# Nanobody designs against a dinitrogenase iron-molybdenum cofactor biosynthesis protein

The target was a dinitrogenase iron-molybdenum cofactor biosynthesis protein from Heliobacteriaceae.

Target sequence: MAIKVAVASSDGKLVNQHFGHTREFLIFEVDHQGFRFLEKRPVVPHCSCDGAPPPTAKTSVESLTDCRVVLVTRIGDGPQEKLKSLGINCIISYDFIENALNEIVSSEIASS

Starting nanobody, numbered sequentially along the chain: EVQLVESGGGLVQAGGSLRLSCVASGIIDKDALMAWYRQPPGNERDWVATILRGSTNYADSVKGRFTVSRDNAKNTLYLQMNSLEPEDTATYYCWDFANNIWGQGTLVTVSS

Predicted complex (target, then binder):
């Protein structure tokens, strides 16, 4: 059974963005056989200083309800608790996206 | 500014092969996510293949027939297309996530 993994990245190479500041997530589908890219998912940063988001904008947490894992460099306690309450595992990483995804391929998270 | 230029498209008979090239004209990260998409006539753009560092992934419809590769020295992404079928007829686009850019596309027409 495949799961969706959201990756906070600005360069498409590294997990290099913290949850509250990323403008987008890369969404991958991951199972025991490997991973594949699904989409780039734009989000309105929860901690944006650029001004108020549109009234209809989804928060980053609301945008990831279909995911089981989120890869970020950092996350605040509030959003982390919300993700946990939705059954979404938050993993802190600074690694190459490829390496981080392959660790998930090998983990029990991908087997659930 | 980074630009992507696809080439190698053309008319080919079913069962034939083509190799598409995507040459980048600026700075791109050779370990970063890049992809091939295609847009069949009258349809939306569909994902075809992704390369992320050393990992490659393919849409089910092309798996086993298409191969994506990257020549880092030439700053070029390739798509080798074998056993072509009429359903592969589309404009093929190269995409670079980090710069959020697309090439202009190269038309592939597969005749029966």
């Amino acid at each position: 059974m495949a799961i969706k993994v959201a990756v906070a990245s600005s360069d498409g190479k590294l997990v290099n963005q913290h949850f509250g500041h990323t403008r987008e997530f890369l969404i991958f589908e991951v199972d025991h056989q490997g991973f594949r890219f699904l989409e780039k998912r734009p989000v309105v940063p929860h901690c944006s200083c650029d001004g108020a988001p549109p009234p209809t904008a989804k928060t980053s947490v609301e945008s990831l309800t279909d995911c089981r894992v989120v890869l970020v460099t950092r996350i605040g306690d509030g959003p982390q608790e919300k993700l946990k309450s939705l059954g979404i595992n938050c993993i802190i990483s600074y690694d190459f996206i490829e390496n981080a995804l392959n660790e998930i391929v090998s983990s029990e998270i991908a087997s659930s | 500014e980074v630009q992507l230029v696809e080439s190698g498209g053309g008319l080919v008979q079913a069962g034939g092969s083509l190799r598409l090239s995507c040459v980048a004209s600026g700075i791109i990260d050779k370990d970063a996510l890049m992809a091939w998409y295609r847009q069949p006539p009258g349809n939306e753009r569909d994902w075809v293949a992704t390369i992320l560092r050393g990992s490659t992934n393919y849409a089910d419809s092309v798996k086993g027939r298409f191969t994506v590769s990257r020549d880092n020295a030439k700053n070029t992404l390739y798509l080798q297309m074998n056993s072509l079928e009429p359903e592969d007829t589309a404009t093929y686009y190269c995409w670079d996530f980090a710069n959020n850019i697309w090439g202009q596309g190269t038309l592939v027409t597969v005749s029966s």

None of these binders was made or tested; all structures and binding effects are predictions.

## CDR2 and its surroundings

The first design was D31M/S55K. In the starting nanobody, the initial reference, Asp31 of CDR1 lay against the target's Lys13 and Phe96, while Ser55 of CDR2 touched its Phe35 and hydrogen-bonded to its Glu98. Grafting both swaps onto the reference greatly loosened its predicted grip. No reliable binding arrangement emerged, and neither swap could be blamed individually.

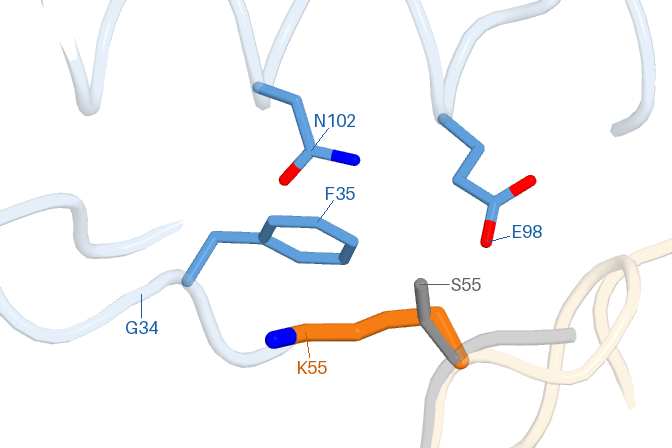
S55K overlaid on the reference pose near the target's Phe35 and Glu98, with the old side chain gray, the new one orange and target residues blue. The close-ups each come from a single predicted structure, whose polar contacts are dashed; the text counts only contacts that most of the models share.

N57D changed a CDR2 asparagine that hydrogen-bonded to the backbone of the target's Phe35 and rested against its Arg36. The variant's predicted affinity was much higher than the reference's. Asp57 gave up the hydrogen bond but formed a salt bridge with Arg36, probably a good trade because it added complementary charge without bulk. This design became the reference.

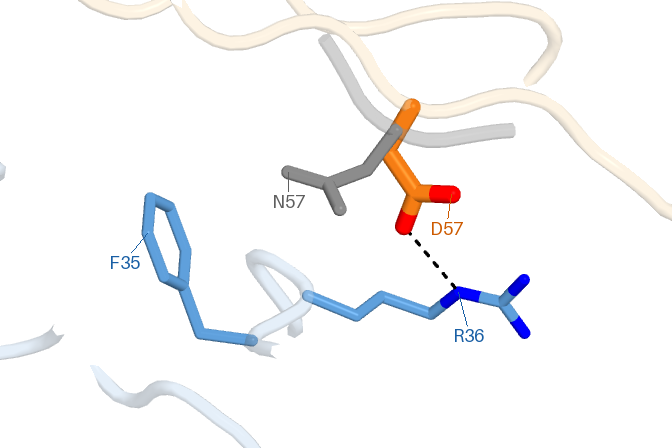
N57D beside the target's Phe35 and Arg36.

R53K/Y58F altered two CDR2 residues. Arg53 touched the target's Phe96, formed a salt bridge with its Glu98 and hydrogen-bonded to its Asn99; Tyr58 made a backbone hydrogen bond to the target's Arg36. The variant was predicted to be a worse binder than the reference. Lys53 kept the packing but neither polar interaction, and Phe58 only grazed Arg36. Either loss could have mattered.

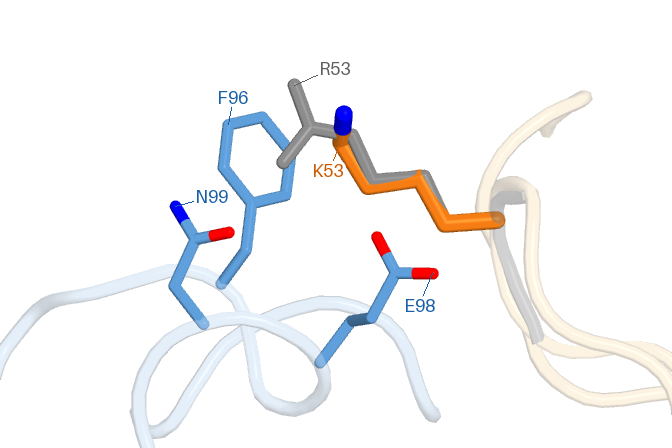
R53K with the target's Phe96, Glu98 and Asn99.

N99Y replaced the binder's Asn99, a CDR3 residue with no persistent target contact. Grafting it onto the reference loosened the modelled grip. Tyrosine found no partner either, so the contacts left the decline unexplained.

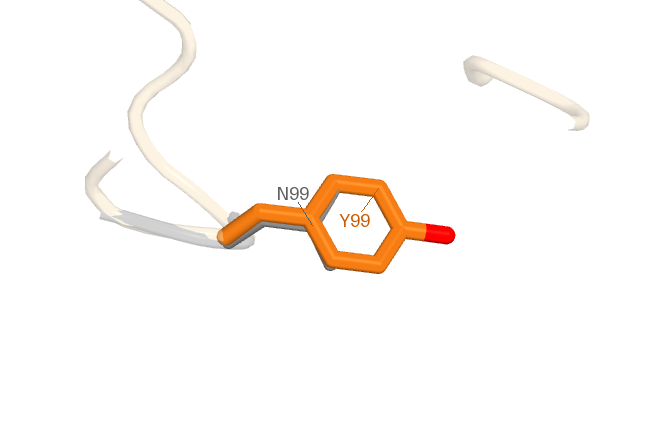
N99Y, with no target residue near enough to be drawn.

T50V removed the hydroxyl from a CDR2 threonine that just brushed the target's Phe37. Computed affinity fell far below the reference's. Val50 packed against Phe37, and the binder's framework Trp47 shifted from the target's Arg36 to Phe37. That rearrangement may have cost more than the hydrophobic contact gained.

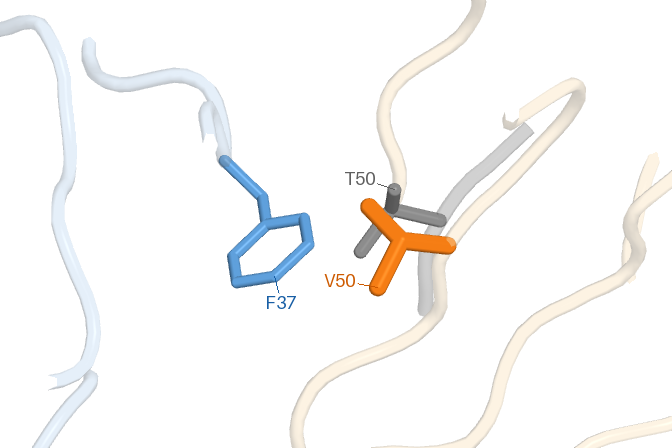
T50V next to the target's Phe37.

D57G removed the binder side chain paired with the target's Arg36. The model made this a far worse binder than the reference. Gly57 had no lasting contact. With aspartate outperforming both asparagine and glycine, the salt bridge looked valuable, although glycine may also have made the loop too flexible.

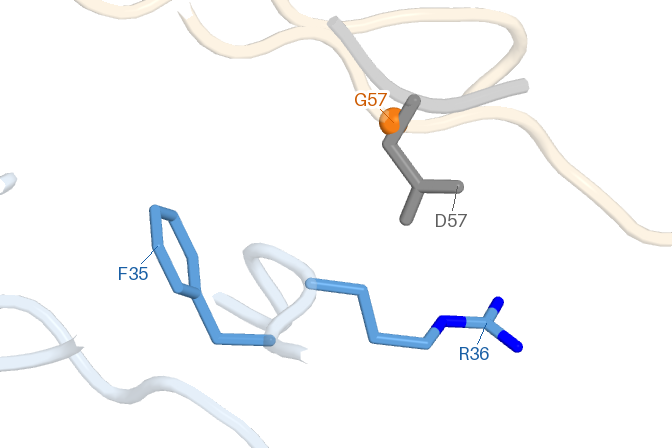
D57G near the target's Phe35 and Arg36.

## The target's Asp11–Lys13 loop and Lys40

A98L enlarged a CDR3 alanine that sat against the target's Asp11. Adding it to the reference weakened the predicted hold. Leu98 still touched only Asp11, and the binder's Phe97 lost contact with the target's Ser9. A larger hydrophobic group probably fitted poorly beside this polar loop.

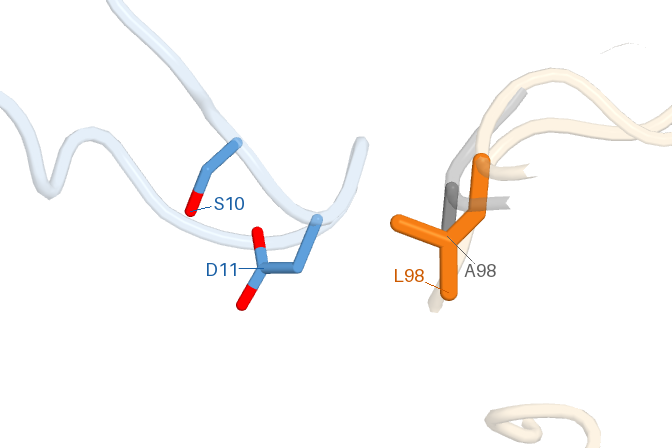
A98L beside the target's Ser10 and Asp11.

N100Y replaced a CDR3 asparagine that hydrogen-bonded to the target's Lys40. Predicted affinity was much lower than the reference's. The complex could not be modelled with confidence, perhaps because the ring was too bulky for this spot.

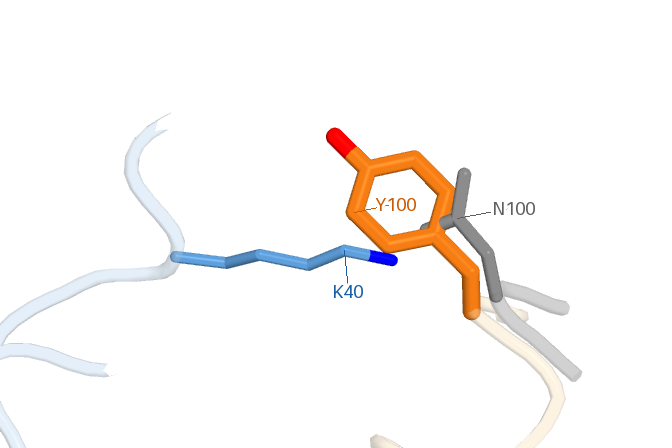
N100Y near the target's Lys40.

L33K changed a CDR1 leucine that packed against the target's Phe37 and shared a backbone-to-backbone hydrogen bond with its Gly12. The variant was expected to bind far worse than the reference. It had no dependable pose, plausibly because lysine brought a charge into a hydrophobic patch.

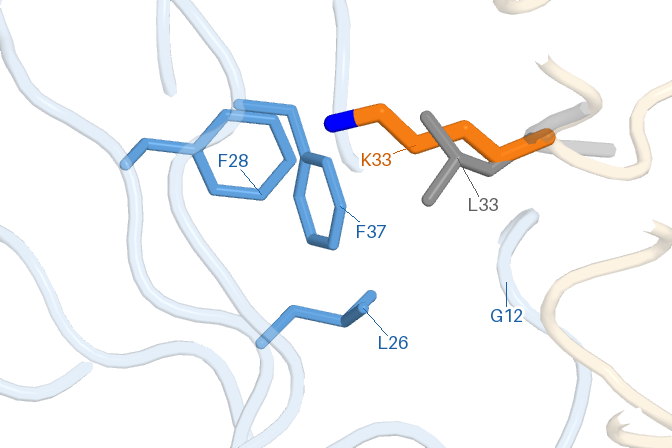
L33K overlaid on the reference pose among the target's Gly12, Leu26, Phe28 and Phe37.

D31P changed the binder aspartate lying against the target's Lys13 and Phe96. Grafting it onto the reference sharply loosened the predicted grip. The model settled on no convincing arrangement. Losing the carboxylate near Lys13 may have hurt, as may proline's constraint on the CDR1 backbone.

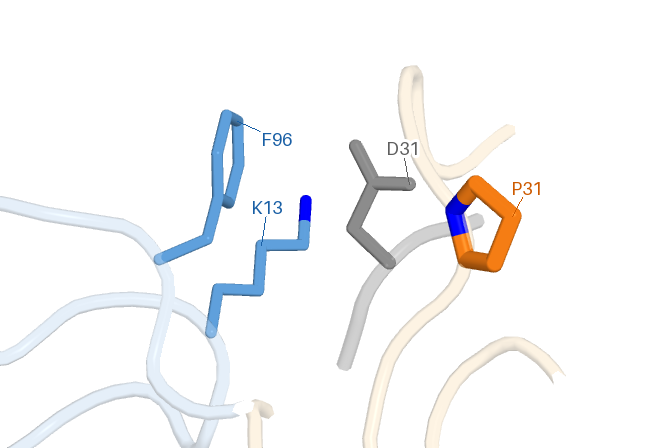
D31P with the target's Lys13 and Phe96.

## Binder position 97 and the surrounding loops

F97I replaced a CDR3 phenylalanine that touched the target's Ser9, Asp11, Gly12, Glu24, Leu26 and Lys40. The variant's computed affinity was higher than the reference's. The binder's Ile97 packed against the target's Phe37, and both it and the neighboring Ala98 made backbone hydrogen bonds to Lys40. The binder's Trp95 lost Phe37, and its Asn100 lost the bond to Lys40. The smaller side chain apparently let CDR3 sit more favorably despite touching less. This design became the reference.

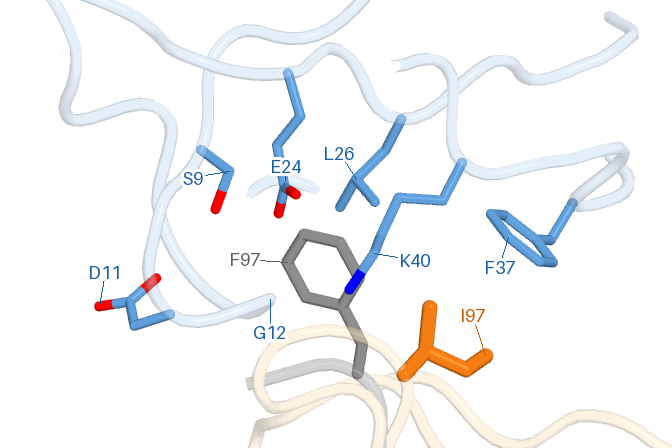
F97I among the target's Asp11, Gly12, Glu24, Leu26, Phe37 and Lys40.

D29S/I97L changed CDR1's Asp29, which formed a salt bridge with the target's Lys13, together with the new isoleucine against the target's Phe37. The variant was predicted to be about as good a binder as the reference, which was retained. Ser29 lost contact. Leu97 touched the target's Leu26, Phe37 and Lys40 and kept its backbone bond, though the binder's Ala98 lost its own. Both swaps may have been tolerated, or their effects may have cancelled.

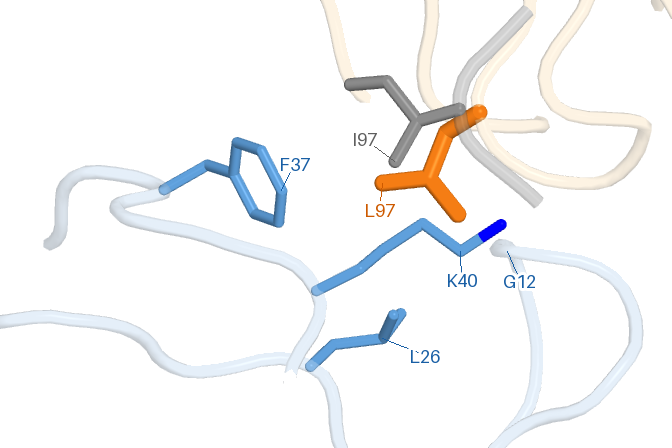
I97L with the target's Gly12, Leu26, Phe37 and Lys40.

S55F replaced the CDR2 serine that touched the target's Phe35 and bonded to its Glu98 through both backbone and side chain. Grafting it onto the reference loosened the modelled grip. Phe55 touched both residues but lost the hydrogen bonds, and the binder's Gly54 lost its bond to Glu98 too. The ring probably disrupted a turn suited to holding that carboxylate.

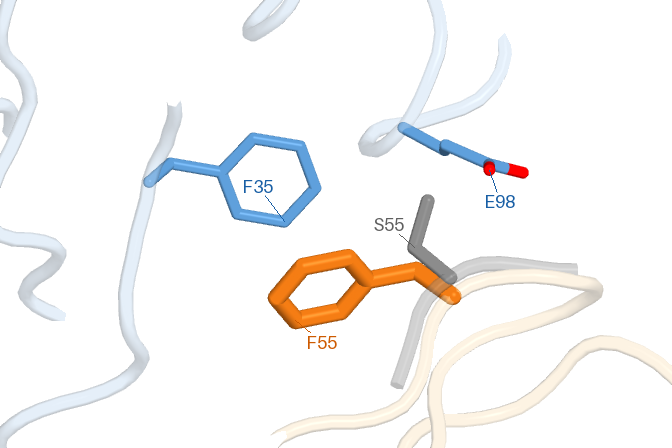
S55F beside the target's Phe35 and Glu98.

D31E/I97F lengthened the binder aspartate touching the target's Lys13 and Phe96, and restored phenylalanine in place of the isoleucine touching its Phe37 and Lys40. Predicted affinity was far below the reference's. Glu31 kept only Lys13, while Phe97 regained most of its old contacts and CDR3 lost its backbone bonds to Lys40. A new salt bridge between the binder's Asp60 and the target's Arg36 did not compensate. The reversion probably explained part of the drop, but Glu31 was never tried alone.

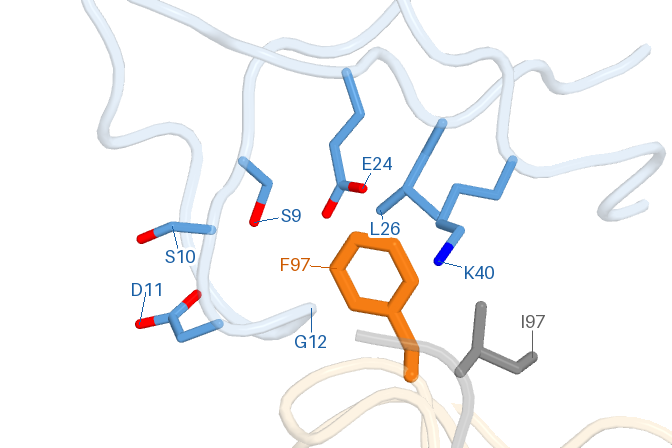
I97F among the target's Asp11, Gly12, Glu24, Leu26 and Lys40.

## Around the target's Glu98 and Lys13

G54Y added a ring to the CDR2 glycine whose backbone bonded to the target's Glu98. The variant was a worse predicted binder than the reference. Tyr54 kept that bond and added packing on Glu98, so the contacts offered no explanation; the turn may simply have preferred glycine's backbone freedom.

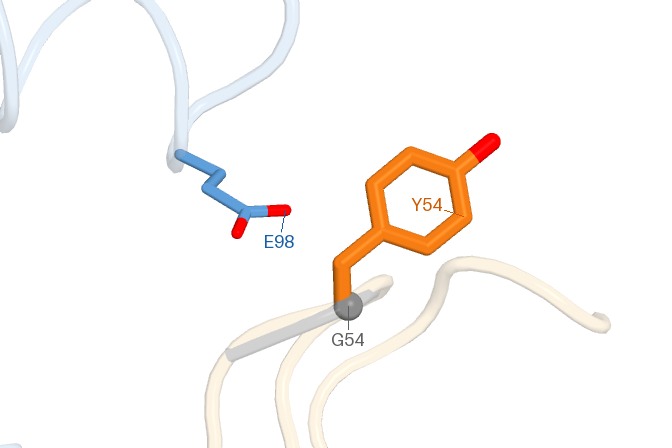
G54Y next to the target's Glu98.

D29I/A32R changed two CDR1 residues: Asp29, paired with the target's Lys13, and Ala32, which only skimmed its Asp11, Gly12 and Lys13. Grafting the pair onto the reference improved its predicted grip. Ile29 made no sustained contact, whereas Arg32 packed against Asp11 and hydrogen-bonded to its backbone. The binder's Ile97 also gained packing on the target's Lys40. Arginine's reach offered a plausible explanation, but neither swap was isolated. This design became the reference.

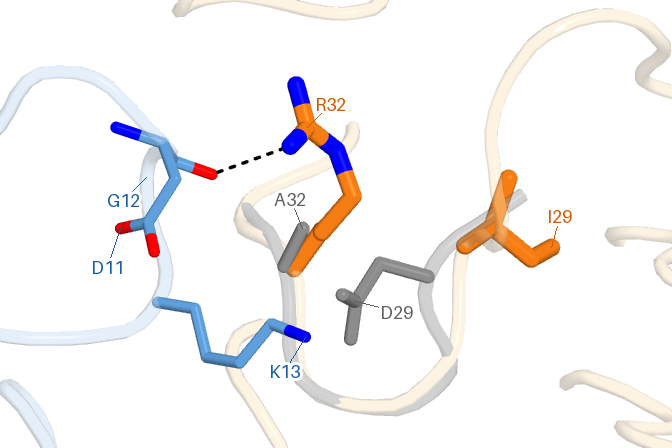
A32R and D29I by the target's Asp11, Gly12 and Lys13.

L52P replaced a CDR2 leucine nestled against the target's Phe28, Phe35, Ile97 and Glu98. Computed affinity was much lower than the reference's. No trustworthy pose was found. Proline probably filled this largely hydrophobic site poorly and may have distorted the loop.

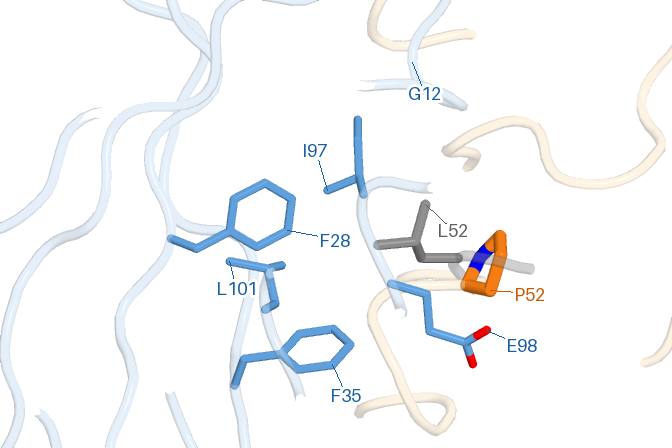
L52P overlaid on the reference pose among the target's Phe28, Phe35, Ile97 and Glu98.

D31Y put an aromatic ring in place of the binder aspartate against the target's Lys13 and Phe96. The variant was predicted to bind far worse than the reference. Tyr31 touched the same residues, so contacts alone did not explain the result. Taken with the methionine, proline and glutamate designs, it suggested a preference for a short acidic side chain.

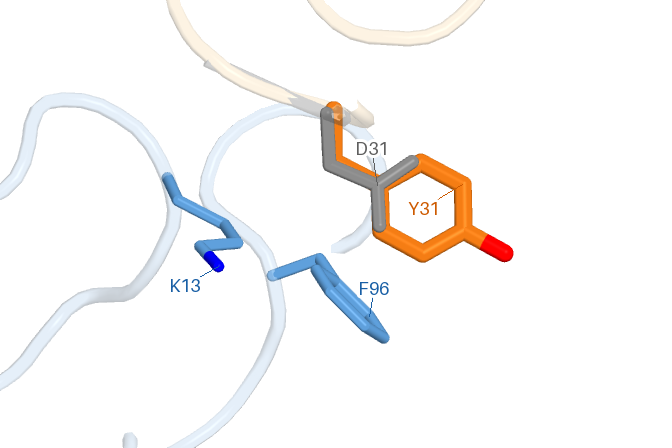
D31Y with the target's Lys13 and Phe96.

## What the target wants

The best design overall carried D29I/A32R/N57D/F97I. It had a confidently modelled interface and was predicted to bind far better than the starting nanobody.

Final sequence: EVQLVESGGGLVQAGGSLRLSCVASGIIIKDRLMAWYRQPPGNERDWVATILRGSTDYADSVKGRFTVSRDNAKNTLYLQMNSLEPEDTATYYCWDIANNIWGQGTLVTVSS

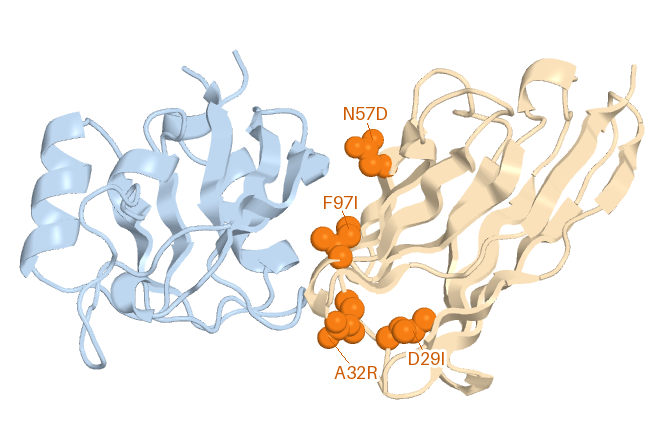
The final complex, with the target pale blue, the binder pale orange and side chains that differ from the start as orange spheres.

The predictions favored aliphatic side chains on the target's hydrophobic face: binder Leu33 against Leu26 and Phe37, and binder Leu52 against Phe28, Phe35 and Ile97. At binder position 97, isoleucine beat phenylalanine and came with CDR3 backbone bonds to the target's Lys40; leucine appeared workable in a paired swap.

Around that face, they favored well-placed polar groups. The binder's Asp57 paired with the target's Arg36, and its Arg53, Gly54 and Ser55 held the target's Glu98. The binder's Asp31 met the target's Lys13 and Phe96, while its Arg32 reached the backbone of the target's Asp11. The salt bridge from binder position 29 seemed dispensable.

The predictions argued against bulkier residues at binder positions 31, 54, 55 and 98–100, proline at 31 or 52, lysine at 33, valine at 50 and glycine at 57. Extra packing alone was a poor guide: the favored designs preserved the hydrophobic center and added salt bridges or hydrogen bonds at its edges.